Mutations in a nanobody designed against a Nocardia DUF4254 protein

The target was a DUF4254 domain-containing protein from Nocardia, possibly a single domain of it. The site was a mostly helical surface with both hydrophobic and charged side chains.

Target sequence: MVGGQLLWYARDLAILHERRLVGRGGSIDTRPATVVEIERRRGELVMAIDDWVVRNVPQHRLGATLHTETIGAVIDRLAEASVRAHHALMTLDAHDDLLHSAWHHLAELADAYDDLVRDVLAGRRRLPEW

Starting nanobody (VHH) sequence: EVQLQASGGGFVQPGGSLRLSCAASGATFSVLAAGWFRQAPGKEREFVSAIGLNGDGTHYYADSVKGRFTISRDNSKNTVYLQMNSLRAEDTATYYCAWFGELGPGAVFLYWGQGTQVTVSS

The two are predicted to dock like this:
């Protein structure tokens, strides 16, 4: 669950992950130059998310446990998991075990994200600044 | 804004049955799939079952519930059901429905409903 501006960043990350995963209908070339551009754009989106968090989310300092990833990195992983879960559900190339694994992983990440956000807002956890 | 309401929980003896339902209300958006998760006290949330809302409706069940639980949908009512048979004490949990909205091309956004309590005890 992501709020307004973060939802747009997550959507753009998901688009990049989808392009990387399957190449839409076989029409998108996965040449190395295309992969490099996808990775560069993902990095820009992660940074944009982290900049937004710095501006909009108060950080409590003392007593908070440091989380090892930024919110941008967590949302990037969540976007990838959502793409893999969607792909597994909507195609016939996924084995039942792969479908279970993809959806279980998405649920684990979504739950962990909600817990992280809750803990950060309560001052129990703090985020890396870089 | 979408509101998800899970209902149909309750107290039941081992071997009994319950039928959960989850209705979406509020603003309409593209919904690609729906599923059920559960969380027992002191445990992490566990994936139970999912159903695709497009095409033939791909079904999935966790191994722990296969053969006992059946997921179904009624798209005209924006509702997903979980029929739970042969219930065991280990099925005691808060059951959450999730709807997977379109995040972007080929991706889903997860919406959690309020949970409904299922308690299986003699």
């Amino acid at each position: 669950m992501v709020g307004g501006q973060l939802l747009w960043y997550a959507r753009d990350l998901a688009i990049l992950h989808e392009r990387r995963l399957v190449g839409r209908g076989g029409s998108i070339d996965t040449r190395p130059a295309t992969v490099v551009e996808i990775e560069r754009r993902r990095g820009e989106l992660v940074m944009a998310i982290d900049d937004w968090v710095v501006r909009n989310v108060p950080q409590h300092r003392l007593g908070a446990t440091l989380h090892t990833e930024t919110i941008g990195a967590v949302i990037d992983r969540l976007a990838e998991a959502s793409v893999r879960a969607h792909h597994a559900l909507m195609t016939l190339d996924a084995h039942d075990d792969l479908l279970h694994s993809a959806w279980h992983h998405l649920a684990e990440l979504a739950d962990a994200y909600d817990d992280l956000v809750r803990d950060v807002l309560a001052g129990r956890r703090r985020l890396p600044e870089w | 804004e979408v509101q998800l309401q899970a209902s149909g929980g309750g107290f039941v003896q081992p071997g009994g049955s319950l039928r959960l339902s989850c209705a979406a209300s509020g603003a309409t958006f593209s919904v690609l799939a729906a599923g059920w998760f559960r969380q027992a006290p002191g445990k992490e949330r566990e994936f139970v079952s999912a159903i695709g809302l497009n095409g033939d409706g791909t079904h999935y069940y966790a191994d722990s519930v296969k053969g006992r639980f059946t997921i179904s949908r009624d798209n005209s009512k924006n509702t997903v059901y979980l029929q739970m048979n042969s219930l065991r004490a280990e099925d005691t949990a808060t059951y959450y429905c999730a709807w997977f909205g379109e995040l972007g091309p080929g991706a889903v956004f997860l919406y959690w409903g309020q949970g409904t309590q299922v308690t299986v005890s003699s």

All structures and outcomes were computed predictions, and nothing was measured in a lab. Residues were numbered sequentially along each chain, not by an antibody scheme. Each candidate was made from the best design so far, called the reference, and compared with it.

The first candidate carried p.Phe100Leu + p.Pro105Glu, both in the binder's CDR3 loop. Phe100 had rested against target Trp103 and Leu106, while Pro105 had only grazed target Ile15 and Glu18. Predicted affinity increased greatly over the starting design, and this candidate became the reference. Leu100 sat against target Ser82, His86 and Trp103, and Glu105 brushed target Arg11 and Ile15. Binder Phe47, Ala50 and Phe109 gained contacts with target Leu99, Leu89 and Ala10, respectively. The smaller leucine may have let the surfaces settle closer, although neither mutation was tested alone.

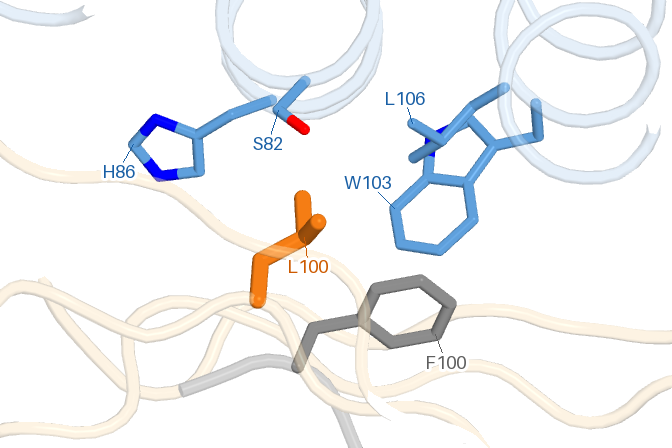
Binder p.Phe100Leu, with the old side chain in gray, the new one in orange, and target Ser82, His86, Trp103 and Leu106 in blue. In every panel, a dashed line is a polar contact in that particular model; the text follows the consensus of the predictions, so the two can differ.

The second candidate combined p.Asn54Thr + p.Leu100Pro. Asn54, in CDR2, had lightly touched target Met90, and Leu100 had contacted target Ser82, His86 and Trp103. Computationally, this binder bound far less favorably than the reference. Thr54 had no stable contact, and Pro100 kept only target Trp103. The binder shifted, gaining contacts with target Leu78 and Ala107, while its Leu32, Ala50 and Val108 lost their packing against target His86, Trp103 and Ser82. Proline probably filled the space poorly or bent the base of CDR3, though Thr54 may have contributed.

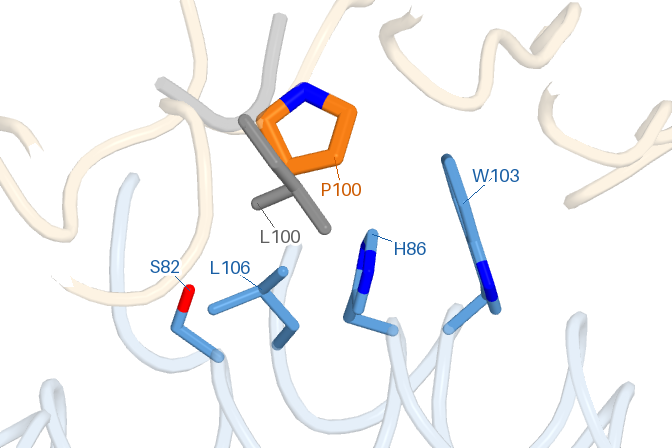
Binder p.Leu100Pro beside target Ser82, His86, Trp103 and Leu106.

Next came p.Gly35Glu + p.Gly52Val. Gly35, in CDR1, had just reached target Trp103, and Gly52, in CDR2, had skimmed target Leu89 and Met90. In this binder, the pair sharply reduced predicted binding. No reliable complex emerged, so new contacts could not be read. Either added side chain may have crowded a place where glycine allowed a close approach.

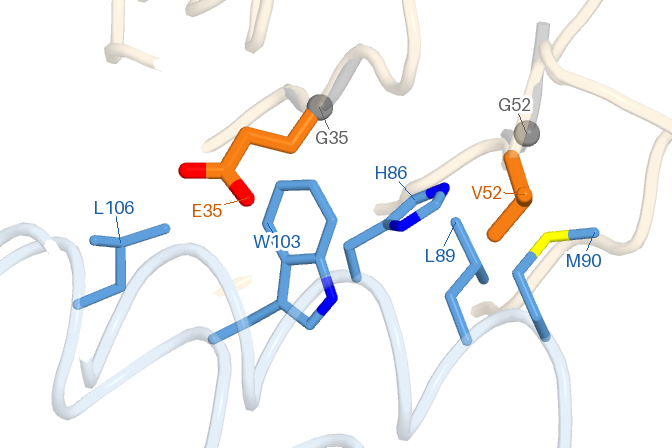
Binder p.Gly35Glu + p.Gly52Val overlaid on the reference pose, with target His86, Leu89, Met90 and Trp103.

The fourth candidate carried p.Gly35Ala + p.Leu110Val. Gly35 had bordered target Trp103, and Leu110, in CDR3, had leaned on target Leu106. Modelled affinity fell far below that of the reference. The binder could not be placed with confidence. Even a methyl group might have been too much at position 35, or valine might have been too short to reach target Leu106.

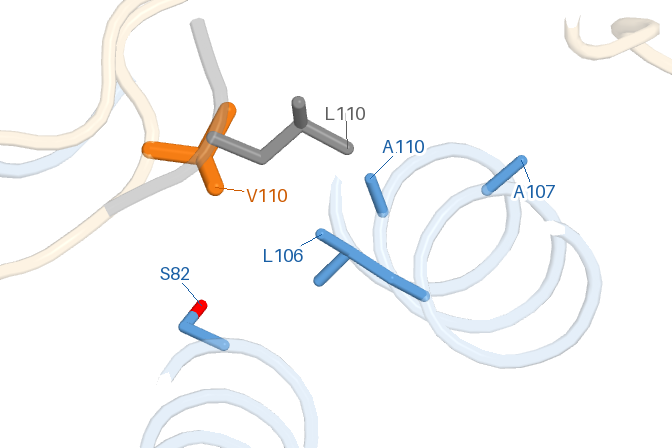
Binder p.Leu110Val near target Ser82, Leu106, Ala107 and Ala110.

The pair p.Gly35Tyr + p.Leu103Val changed the same glycine beside target Trp103, along with a CDR3 leucine that had lain against target Leu7 and Arg11. Computed binding compared very unfavorably with the reference. There was no dependable structure to inspect, but a clash between tyrosine and the target tryptophan was plausible. The effect of shortening binder Leu103 could not be separated out.

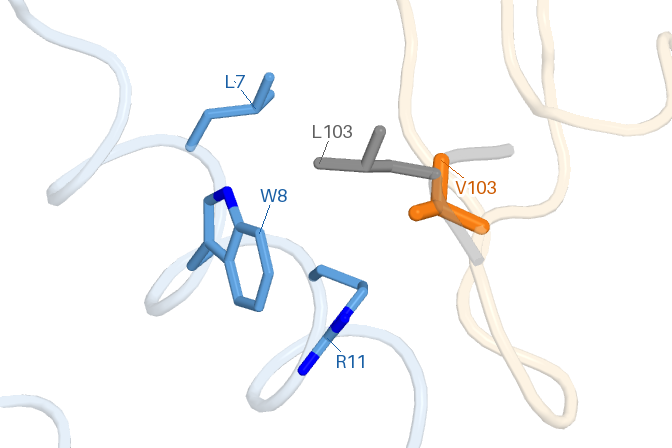
Binder p.Leu103Val with target Leu7, Trp8 and Arg11.

The sixth candidate carried p.Gly35Arg + p.Phe109Trp. Gly35 had lightly touched target Trp103, and Phe109, in CDR3, had packed against target Leu7 and Ala10. These mutations greatly reduced predicted binding. The binder's placement was again uncertain. Both added bulk, and arginine also brought a charge toward an aromatic surface, so either could have disturbed the fit.

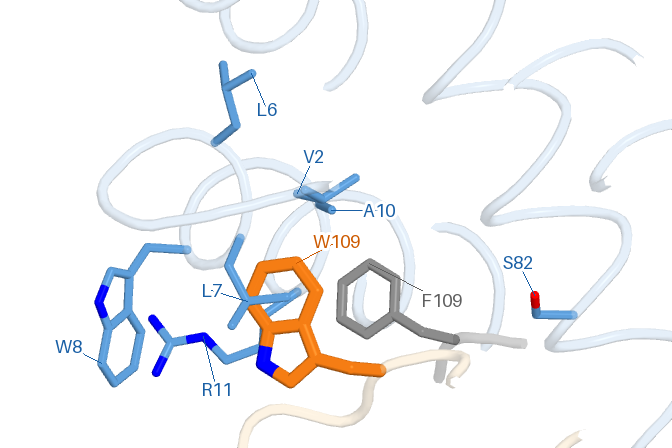
Binder p.Phe109Trp overlaid on the reference pose, with target Val2, Leu7, Ala10, Arg11 and Ser82.

The single mutation p.Tyr111Glu replaced a CDR3 residue that had grazed target Leu7. Predicted affinity was roughly maintained, and the reference stayed unchanged. Glu111 made no lasting contact, while neighboring binder Trp112 gained a hydrogen bond to target Asp111. The tyrosine had probably contributed little, or the new bond offset its loss.

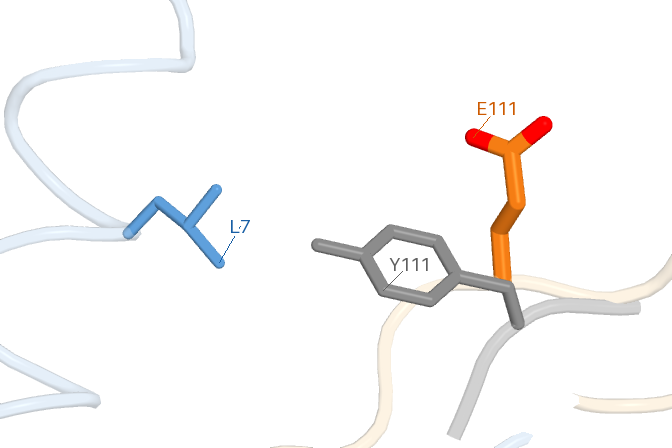
Binder p.Tyr111Glu next to target Leu7.

The eighth candidate carried p.Val108Pro in CDR3. Val108 had touched target Ser82 and Val83 and made a backbone hydrogen bond to that serine. Computationally, this binder bound more favorably than the reference and replaced it. Pro108 lacked the hydrogen bond but lay against target His86, and binder Ala107 gained contact with target Glu18. Proline restricts the backbone, so it may have held the loop in a shape suited to the target helices.

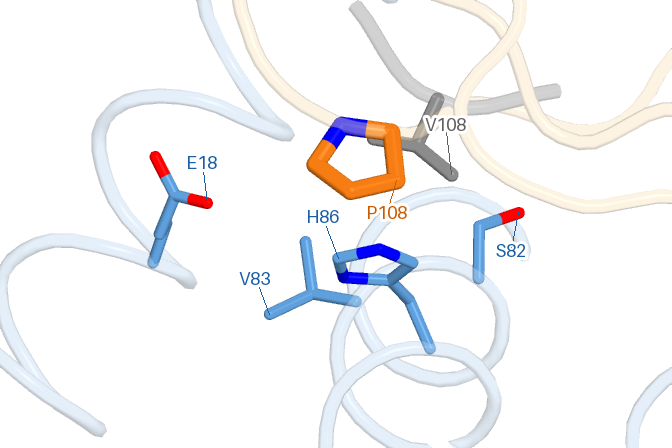
Binder p.Val108Pro with target Glu18, Ser82, Val83 and His86.

The ninth candidate combined p.Leu100Phe + p.Leu110Asp. Leu100 had sat among target Ser82, Ala85, His86 and Trp103. Leu110 had contacted target Leu106, with its backbone hydrogen-bonded to target Ser82. In this binder, the pair severely reduced modelled binding. No trustworthy pose was found. Aspartate would have put a charge against a hydrophobic side chain, and restoring phenylalanine may have added crowding.

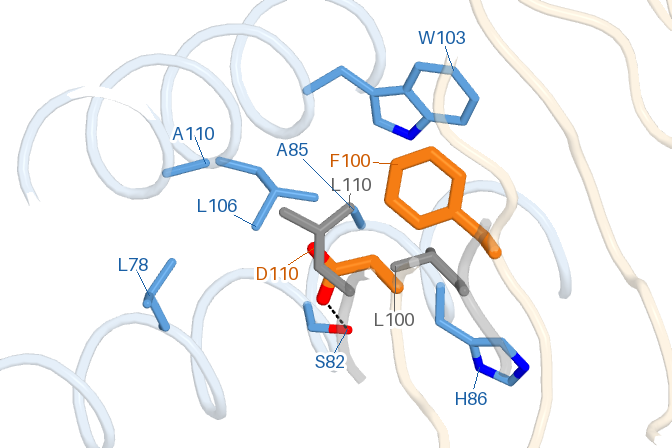
Binder p.Leu100Phe + p.Leu110Asp among target Ser82, Ala85, His86, Trp103 and Leu106.

The tenth candidate carried p.Leu110Ile + p.Tyr111Phe. Leu110 had engaged target Ser82 and Leu106, and Tyr111 by then rested on target Leu7. Predicted affinity increased, and both mutations entered the reference. Ile110 preserved the backbone hydrogen bond and the packing, and Phe111 reached target Met1 as well as Leu7, although binder Leu100 lost target Ala85. Removing the tyrosine hydroxyl may have suited this nonpolar patch, and the branched isoleucine may have steadied the backbone. Their separate shares were unknown.

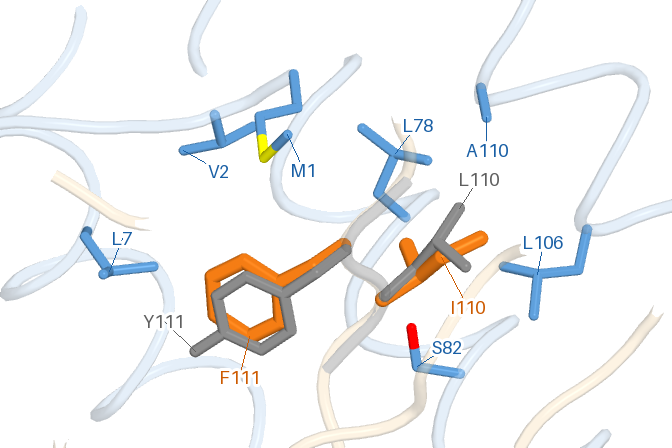
Binder p.Leu110Ile + p.Tyr111Phe with target Met1, Leu7, Ser82 and Leu106.

Next was p.His59Gly + p.Leu100Phe. His59, in CDR2, had made no consistent target contact, whereas Leu100 had met target Ser82, His86 and Trp103. Computationally, this binder bound much less favorably than the reference. It had no reliable placement, like the earlier candidate that restored Phe100. That cast suspicion on the phenylalanine, but a glycine at position 59 could also have loosened CDR2.

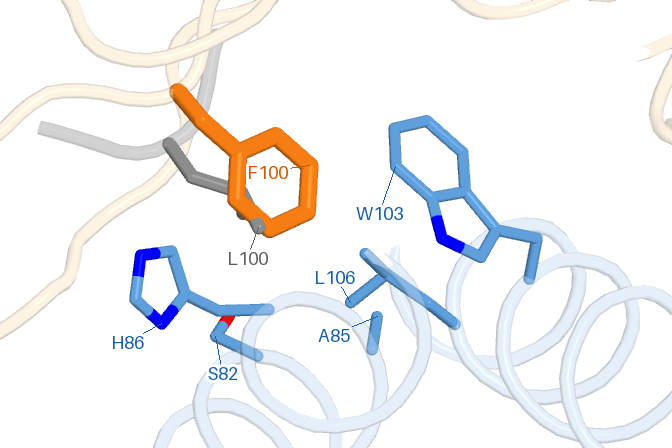
Binder p.Leu100Phe beside target Ser82, Ala85, His86, Trp103 and Leu106.

The twelfth candidate carried p.Phe109Met alone. In the reference, Phe109 was surrounded by target Val2, Leu7, Ala10, Leu78 and Ala79. The mutation strongly reduced predicted binding. Met109 touched only target Leu7, Ala10 and Arg11. Binder Glu105 lost its contact with target Ile15 and its salt bridge to target Arg19, and binder Pro108 lost target Val83. New contacts from binder Leu100 to target Ala85, and from binder Leu103 to target Leu7 and Trp8, did not compensate. The rigid ring probably filled a hydrophobic pocket and positioned the loop in a way that flexible methionine could not.

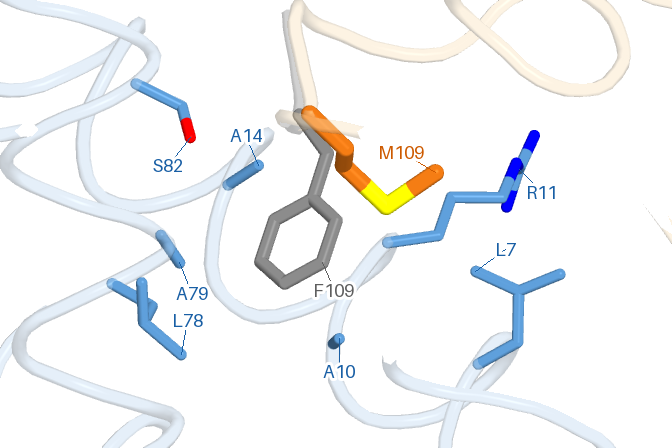
Binder p.Phe109Met among target Leu7, Ala10, Arg11, Leu78 and Ala79.

The thirteenth candidate combined p.Gly35Asp + p.Pro108Ile. Gly35 had skirted target Trp103, and Pro108 had rested on target Val83 and His86. Expected affinity decreased steeply relative to the reference. The complex was too uncertain to interpret. Burying aspartate beside tryptophan could have been costly, as could giving up the proline's restraint on CDR3.

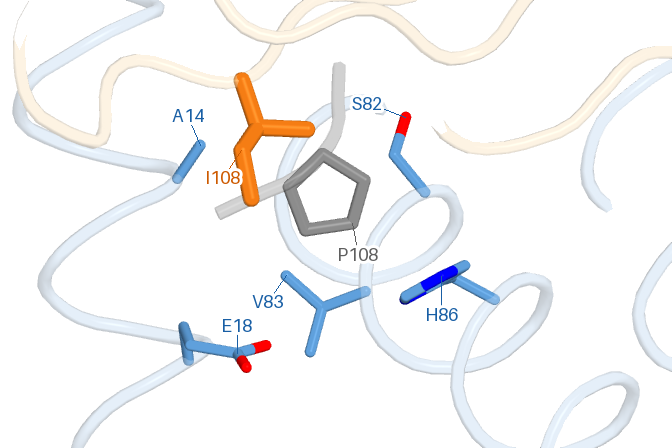
Binder p.Pro108Ile overlaid on the reference pose, with target Ala14, Glu18, Ser82, Val83 and His86.

The mutation p.Leu100His changed only the leucine lying against target Ser82, His86 and Trp103. Computed binding was far less favorable than for the reference. The new histidine kept target His86 and Trp103 but lost Ser82. Binder Ala50 parted from target Leu89, and binder Glu105 from target Ile15 and Arg19. A flat, polar ring apparently fitted this spot less well than leucine, with effects that spread across the interface.

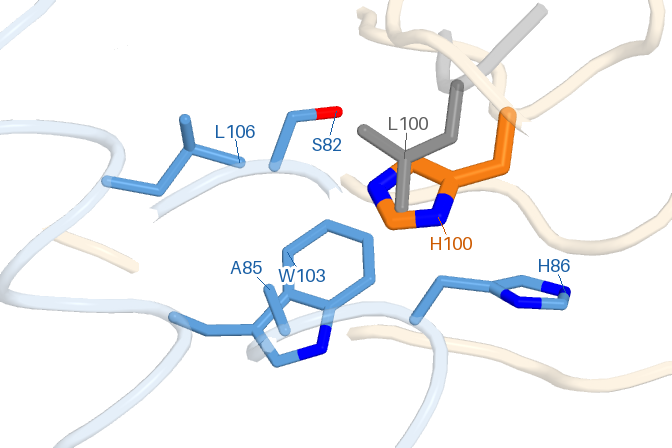
Binder p.Leu100His with target Ser82, Ala85, His86, Trp103 and Leu106.

The fifteenth candidate carried p.Gly52Ser, at the CDR2 glycine that had brushed target Leu89 and Met90. In this binder, the mutation did not appreciably alter predicted binding, and it was not carried forward. Ser52 packed against target Leu89 while binder Ala50 lost that contact, which suggested an even exchange.

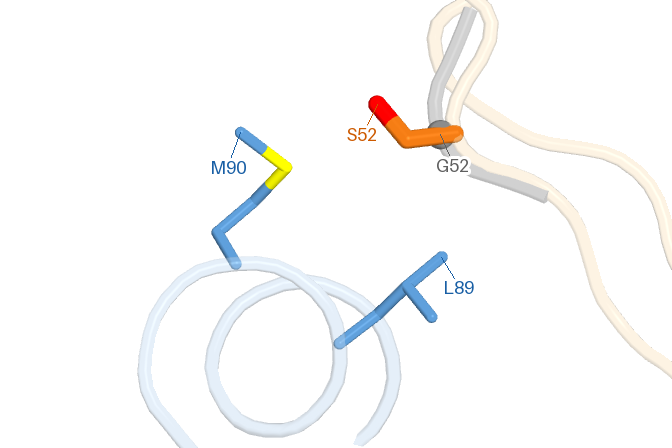
Binder p.Gly52Ser beside target Leu89 and Met90.

The best design overall was the tenth candidate, which differed from the start by p.Phe100Leu + p.Pro105Glu + p.Val108Pro + p.Leu110Ile + p.Tyr111Phe. Its interface was modelled with confidence, and its predicted binding was far better than that of the starting nanobody.

Final sequence: EVQLQASGGGFVQPGGSLRLSCAASGATFSVLAAGWFRQAPGKEREFVSAIGLNGDGTHYYADSVKGRFTISRDNSKNTVYLQMNSLRAEDTATYYCAWLGELGEGAPFIFWGQGTQVTVSS

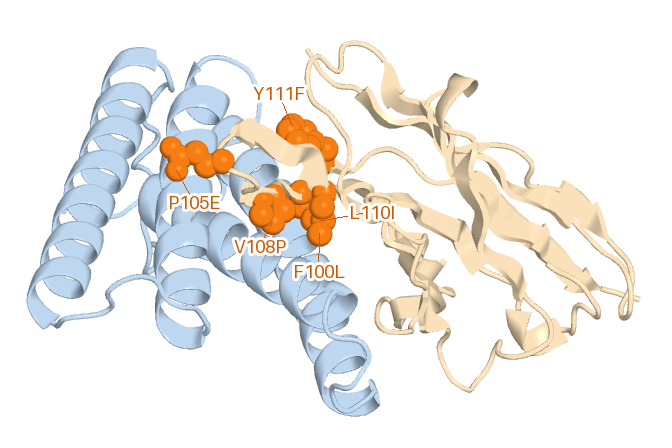
The whole final complex, with the target in pale blue, the binder in pale orange and the side chains that differ from the start as orange spheres.

Against this target, the predictions favored a largely hydrophobic CDR3 with closely matched shapes. Single mutations gave the clearest support for three binder residues: leucine at 100 against target Ser82, His86 and Trp103, proline at 108 against target Val83 and His86, and phenylalanine at 109 in the pocket around target Leu7, Ala10 and Leu78. Binder Ile110 and Phe111 were favored as a pair, covering target Leu106, Met1 and Leu7 and keeping a backbone hydrogen bond to target Ser82. Binder Glu105 supplied an acidic partner for target Arg19, though its own contribution was never isolated. Outside CDR3, binder Ala33, Phe37, Phe47 and Ala50 enclosed target Trp103 and were never varied.

The predictions tolerated serine at binder position 52 and, in an earlier reference, glutamate at 111. They disfavored histidine at 100 and methionine at 109, as well as double mutants that put proline or phenylalanine at 100, or valine or aspartate at 110. Every candidate that replaced binder Gly35 fared far worse. Each also carried a second mutation, but together they favored keeping glycine there to leave room for target Trp103.